# Mutating a minibinder against EutQ

Target, ethanolamine utilization protein EutQ from Pseudomonadota: MSVTLYRRAEVDFTLVDPAATPDGEYALARLIGVKQSATLGGGLVKFDNCSIEWTLLYDEILVVLSGRFRLRYGEQLENTVEAGPGDVLWLPNKTRLAYEGEKAELFFAVYPGNWRTLNGYPEV

Starting binder: QPYPVNVSVYSKETGKKVLKIGANSPEEVENYKDKLESLPEDAREKVKEVLEANVVGKYKYDFTDEDGKEKLLLVTLFEMH

A model of the two together, with the target as the first chain:
Amino acid sequence: MSVTLYRRAEVDFTLVDPAATPDGEYALARLIGVKQSATLGGGLVKFDNCSIEWTLLYDEILVVLSGRFRLRYGEQLENTVEAGPGDVLWLPNKTRLAYEGEKAELFFAVYPGNWRTLNGYPEV
Amino acid sequence: QPYPVNVSVYSKETGKKVLKIGANSPEEVENYKDKLESLPEDAREKVKEVLEANVVGKYKYDFTDEDGKEKLLLVTLFEMH
Repeated sequence: MSVTLYRRAEVDFTLVDPAATPDGEYALARLIGVKQSATLGGGLVKFDNCSIEWTLLYDEILVVLSGRFRLRYGEQLENTVEAGPGDVLWLPNKTRLAYEGEKAELFFAVYPGNWRTLNGYPEV
Repeated sequence: QPYPVNVSVYSKETGKKVLKIGANSPEEVENYKDKLESLPEDAREKVKEVLEANVVGKYKYDFTDEDGKEKLLLVTLFEMH
């Protein structure tokens, strides 16, 4: 195993769907996956004028790199937290949430990195 | 193979979202029966069709609700980070 540098200028984001939604963009760059790590997953993610609902299957750390990030959470998404560059969020496994943002880019790390395999999702 | 699913309905007149379902899998969409039953039959059938096909993508469907209002259904099956 060797140290790897992911230069931001060389990162390619993949739009999660092939076209922008009426309410914005959700884009993902998976940098650390099961081929790189037995334990962690991580990369960069963008949220812009969107609301992506999910119930976590992993623990997650988010760091806001740019833009404005908003997280709604709770069984009825009744709680809201807003975060800006430099802010760190801890999201425990099983949190019901919605990821939202305005031109937001974040670093994410998740544990376990093989959560897809553990929960019957296809590995990518 | 499960994919997370978001189902959204937008008012074409206002552009505002009037319904949202966010499920971890097509099977979990059944936990939102009340929201699904608020849709006219053709829109519900489109949701079922997309979920049964189980292909990652974004699927749009224009429909008119029972009050004659124009709506856009958006069903997204996607990969989560």

Every structure and binding outcome here came from prediction, not measurement.

## L72Y+L74S

On the binder's fourth strand, Leu72 grazed target Pro22, while Leu74 rested against target Thr21 and Pro22. According to the structural model, L72Y+L74S increased binding, and it became the baseline. Neither new residue kept a steady contact, so the contacts did not explain the gain.

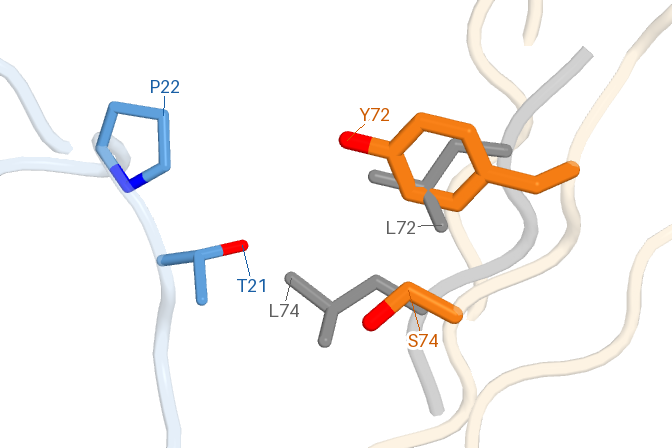
L72Y+L74S near target Thr21 and Pro22, with old side chains gray, new ones orange and target residues blue. These views use one predicted model apiece and draw its polar contacts as dashes; the text counts only contacts that most of the models share.

## K58M

Binder Lys58, on the third strand, formed a salt bridge with target Asp17 and touched Ala19. For K58M, the predicted outcome was essentially unchanged affinity, and lysine stayed. Methionine kept only the Ala19 contact, suggesting that the salt bridge contributed little overall.

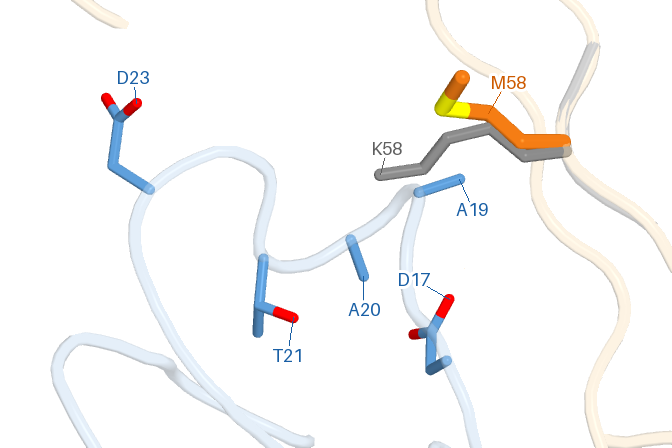
K58M beside target Asp17 and Ala19.

## Y32F+K60E

The binder's loop residue Tyr32 brushed target Arg96, and its third-strand Lys60 had no lasting partner on EutQ. With Y32F+K60E, predicted affinity fell far below the baseline. No reliable binding arrangement emerged, and either mutation could have been responsible.

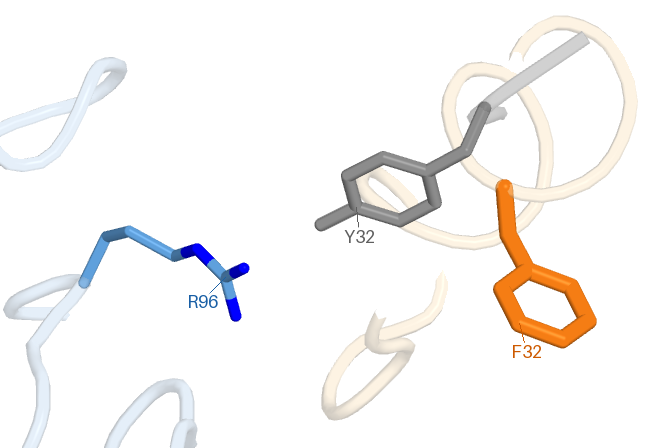
Y32F overlaid on the baseline pose, near target Arg96.

## K60A

This mutant changed only binder Lys60, which made no steady target contact. K60A was a predicted regression from the baseline. Its placement on EutQ was uncertain, and no lost contact accounted for that. The lysine may have supported the binder's own fold or charge balance.

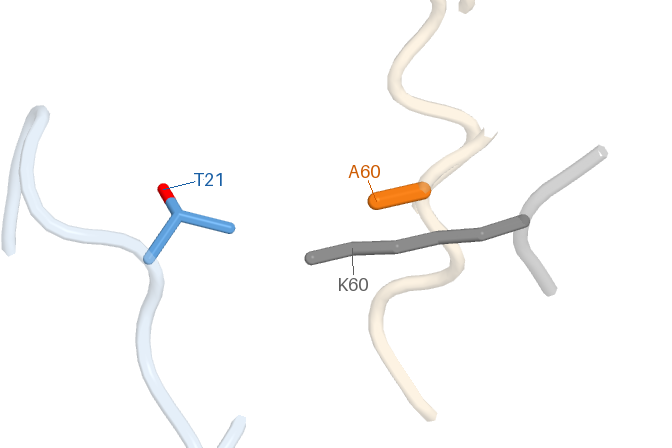
K60A near target Thr21.

## N24L

From a binder loop, Asn24 lay against target Trp54 and Thr55, hydrogen-bonded to the Thr55 backbone, and bonded through its own backbone to target Tyr121. The model estimated that N24L greatly diminished binding. It gave no dependable complex, plausibly because leucine, though similar in size, lacks the amide needed for the side-chain hydrogen bond.

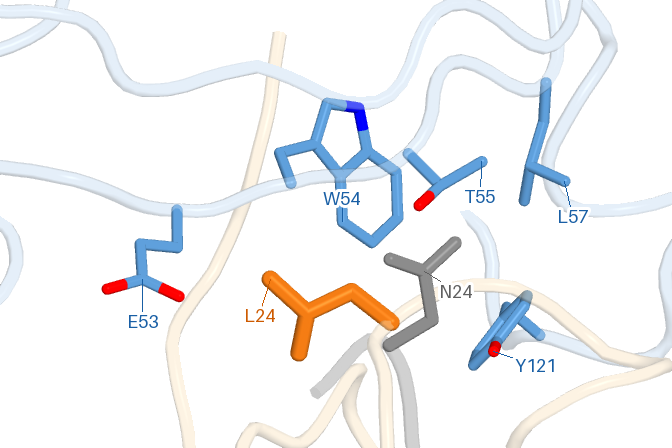
N24L among target Trp54, Thr55 and Tyr121.

## M80Y

In the binder's C-terminal tail, Met80 nestled against target Trp54 and Trp115, its backbone hydrogen-bonding to Arg30 and Arg116. The M80Y mutant was expected to bind far less avidly than the baseline. It could not be placed with confidence. A rigid ring probably could not follow the tryptophan surfaces as flexible methionine did.

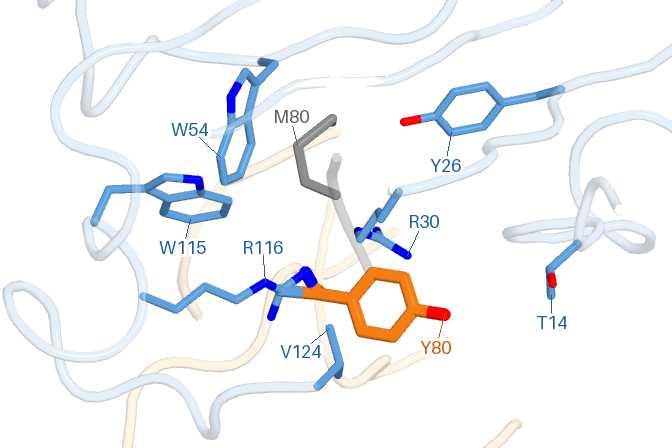
M80Y with target Trp54, Trp115, Arg30 and Arg116.

## Y3M+H81Y

Near the binder's N-terminus, Tyr3 leaned on target Pro122. At the other end, His81 hydrogen-bonded to target Tyr26 and Glu60 and touched Leu28, Tyr99 and Phe108. In the structural model, Y3M+H81Y increased binding substantially, and both mutations were carried forward.

Met3 only skimmed target Tyr121. Tyr81 contacted target Leu28, Val45, Tyr58, Glu60, Phe108 and Val110, kept a hydrogen bond to Glu60, and bonded through its backbone to Arg30. Binder Met80 also picked up target Tyr99. Better filling of a largely hydrophobic pocket seemed the likeliest reason, although the two mutations were not tested separately.

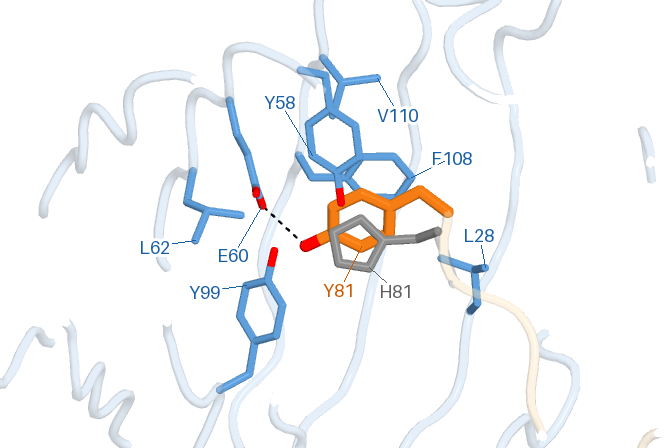
H81Y among target Leu28, Tyr58, Glu60, Phe108 and Val110.

## P4F+Y81H

Pro4, in the binder's N-terminal loop, sat against target Trp54 and Tyr121, while Tyr81 occupied the pocket. For P4F+Y81H, the prediction was a large loss of affinity. No trustworthy pose remained. Histidine may have underfilled the pocket, or phenylalanine may have disturbed a loop shaped by proline.

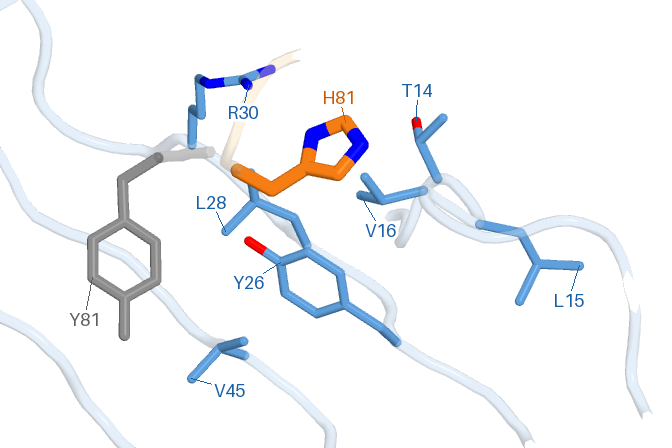
Y81H superimposed on the baseline pose, with target Tyr26, Leu28, Arg30 and Val45.

## Y81F

This mutation removed the hydroxyl from binder Tyr81, which hydrogen-bonded to target Glu60 amid mostly nonpolar neighbours. With Y81F, computed affinity rose, making this the new baseline.

Phe81 retained contact with target Leu28, Val45, Glu60, Phe108 and Val110, and exchanged Tyr58 for Phe47 and Tyr99. Its backbone bonded to target Arg30 and Arg116, and binder Lys58 gained contact with target Pro18. The hydrogen bond to Glu60 had apparently not repaid the cost of burying a hydroxyl.

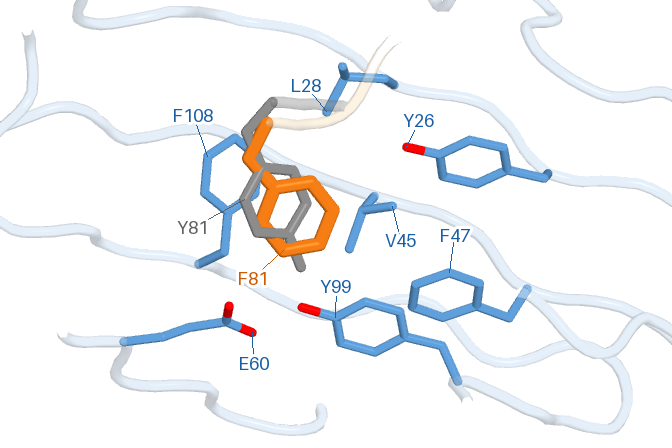
Y81F surrounded by target Leu28, Val45, Phe47, Glu60, Tyr99 and Phe108.

## K17R+Y32L

Two binder loop residues, Lys17 and Tyr32, made glancing contact with target Ser51 and Arg96, respectively. K17R+Y32L was modelled as a severe regression from the baseline. The complex became uncertain, which such light contacts hardly explained. Losing the aromatic ring might have unsettled the binder itself.

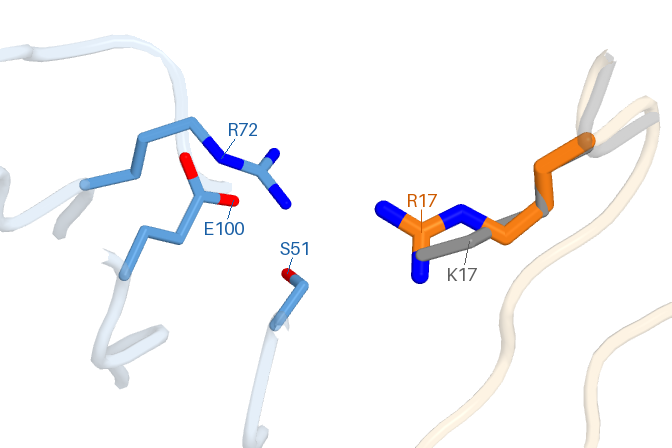
K17R overlaid on the baseline pose, near target Ser51, Arg72 and Glu100.

## Q1M+G22E

The binder's terminal Gln1 touched target Pro122, and its second-strand Gly22 made backbone hydrogen bonds to target Glu53 and Arg96. The model estimated that Q1M+G22E sharply diminished binding. No convincing pose emerged. Glutamate could have crowded this close backbone approach and repelled Glu53, though its effect was not isolated.

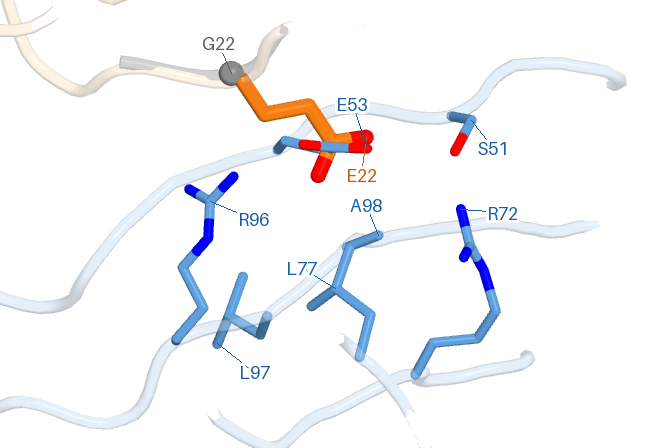
G22E placed on the baseline pose, near target Glu53 and Arg96.

## S74L+F81H

Here two starting residues returned, replacing binder Ser74, which had no steady contact, and Phe81, which filled the pocket around target Leu28 and Phe108. S74L+F81H was expected to bind much less avidly than the baseline.

Leu74 touched target Asp23. His81 hydrogen-bonded to target Tyr26 and Glu60 but lacked phenylalanine's contacts with Phe47 and Val110 and its backbone bonds to the arginines. Binder Lys17 and Lys58 gained salt bridges to target Asp23 and Asp17, respectively. These polar gains seemingly could not replace the lost pocket interactions, though Leu74 may have shared the blame.

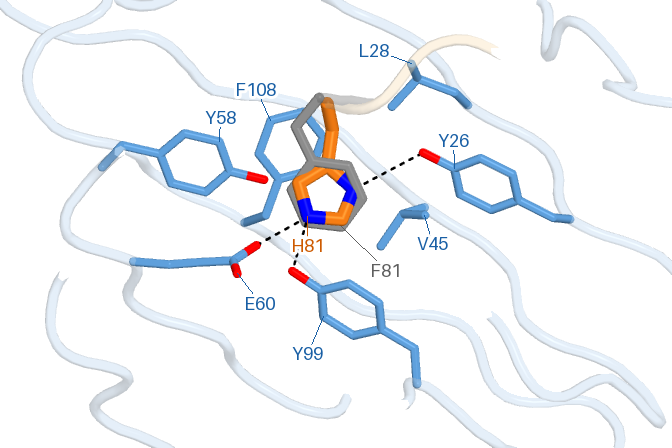
F81H among target Tyr26, Leu28, Glu60 and Phe108.

## F78W+E79D

In the binder's tail, Phe78 lay against target Val16, Tyr26 and Ile52, while Glu79 made a salt bridge to target Arg30 and a backbone hydrogen bond to Tyr26. According to the structural model, F78W+E79D decreased binding greatly. The mutant had no reliable pose, perhaps because the indole was too bulky or the shorter acid reached Arg30 poorly.

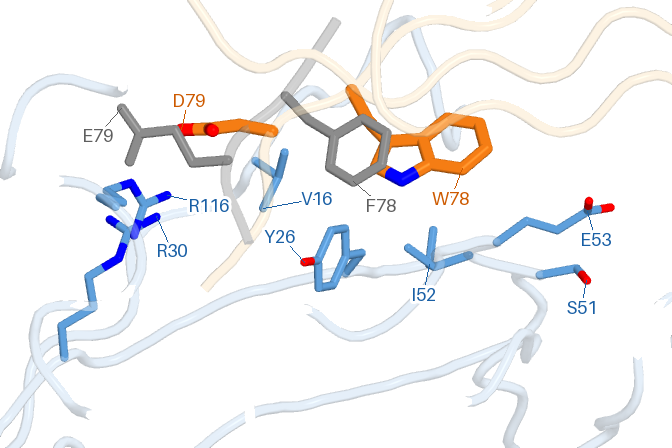
F78W+E79D with target Val16, Tyr26, Arg30 and Ile52.

## F78W

This mutant enlarged binder Phe78, beside target Val16, Tyr26 and Ile52, while leaving Glu79 intact. The predicted outcome for F78W was a large loss of affinity. Trp78 kept target Ile52 but traded Val16 and Tyr26 for Asp17 and Glu53. The binder shifted, and its Asn6 lost a hydrogen bond to the target's Glu53 backbone. Tryptophan probably did not fit, which alone could have accounted for the preceding result.

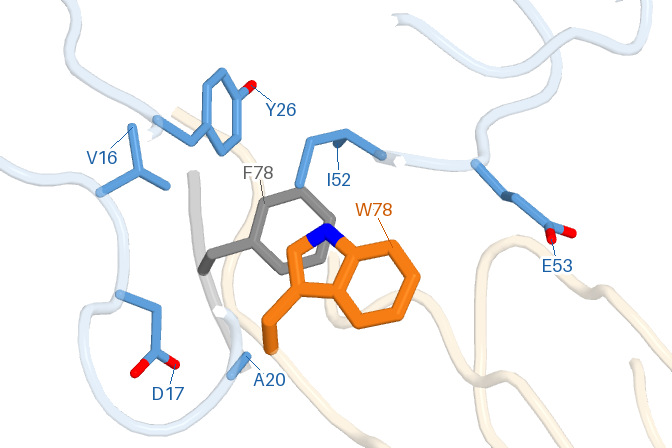
F78W near target Val16, Asp17, Tyr26, Ile52 and Glu53.

## K20M+K58Y

On the binder's second strand, Lys20 hydrogen-bonded to the backbone of target Ser51 and lay along Glu53. Binder Lys58 now touched target Pro18 and bonded to the Ala19 backbone. With K20M+K58Y, predicted affinity dropped far below the baseline.

The binder moved, bringing Met20 against target Gln76 and Leu77 and Tyr58 against target Ala20. Both lysines' hydrogen bonds disappeared, as did that of binder Asn6. Since position 58 had earlier tolerated methionine, losing Lys20 was the stronger suspect, but the bulky tyrosine could not be excluded.

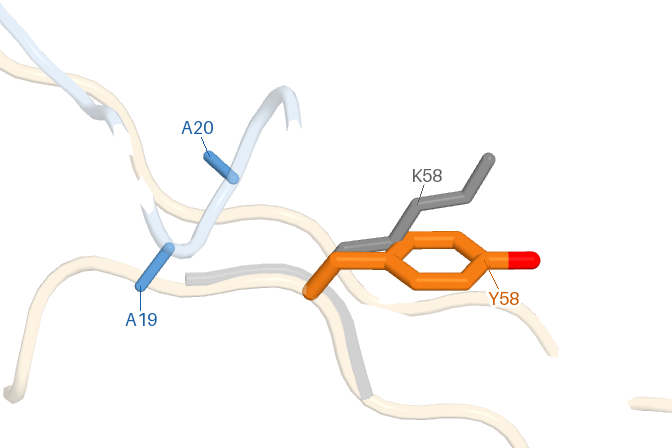
K58Y near target Ala19 and Ala20, with the old binder superimposed on the new pose.

## Q1F+Y32P

Binder Gln1 rested on target Pro122, and binder Tyr32 just reached target Arg96. Q1F+Y32P was computed to be a major regression from the baseline. No dependable complex was found. Proline may have distorted its loop, but position 32 was never mutated alone.

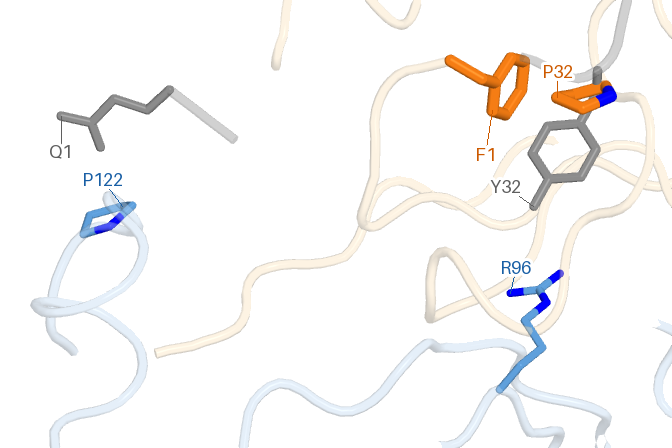
Q1F+Y32P overlaid on the baseline pose, with target Arg96 and Pro122.

## The final design and what EutQ favored

The best design carried Y3M+L72Y+L74S+H81F and was predicted to bind far better than the start, with a confidently modelled interface.

Final sequence: QPMPVNVSVYSKETGKKVLKIGANSPEEVENYKDKLESLPEDAREKVKEVLEANVVGKYKYDFTDEDGKEKYLSVTLFEMF

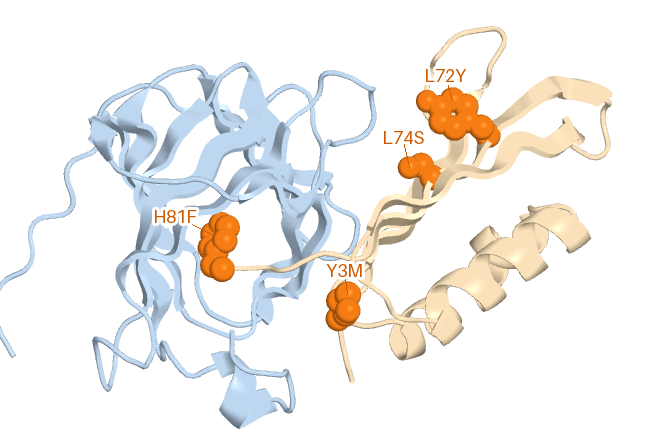
The final complex, with the target pale blue, the binder pale orange and side chains differing from the start as orange spheres.

The predictions favored a binder anchored by its C-terminal tail. Phenylalanine suited position 81 best of the residues tried, in the pocket lined by target Leu28, Val45, Phe47, Tyr99, Phe108 and Val110. Flexible Met80 suited the target's tryptophans, and Phe78 its Val16, Tyr26 and Ile52 patch. Binder Glu79 and the tail's backbone engaged the target's arginines.

A second anchor ran along target Ser51 to Thr55, where the favored designs kept hydrogen bonds from binder Asn6, Lys20, Gly22 and Asn24, with Pro4 against target Trp54. Binder Tyr72 and Ser74 were favored as a pair despite making no steady contact.

The predictions argued against larger rings at binder positions 78 and 80, leucine at 24, and removing Lys60. Less directly, through paired mutations only, they also discouraged histidine at 81, glutamate at 22, and replacing Lys20 or Tyr32.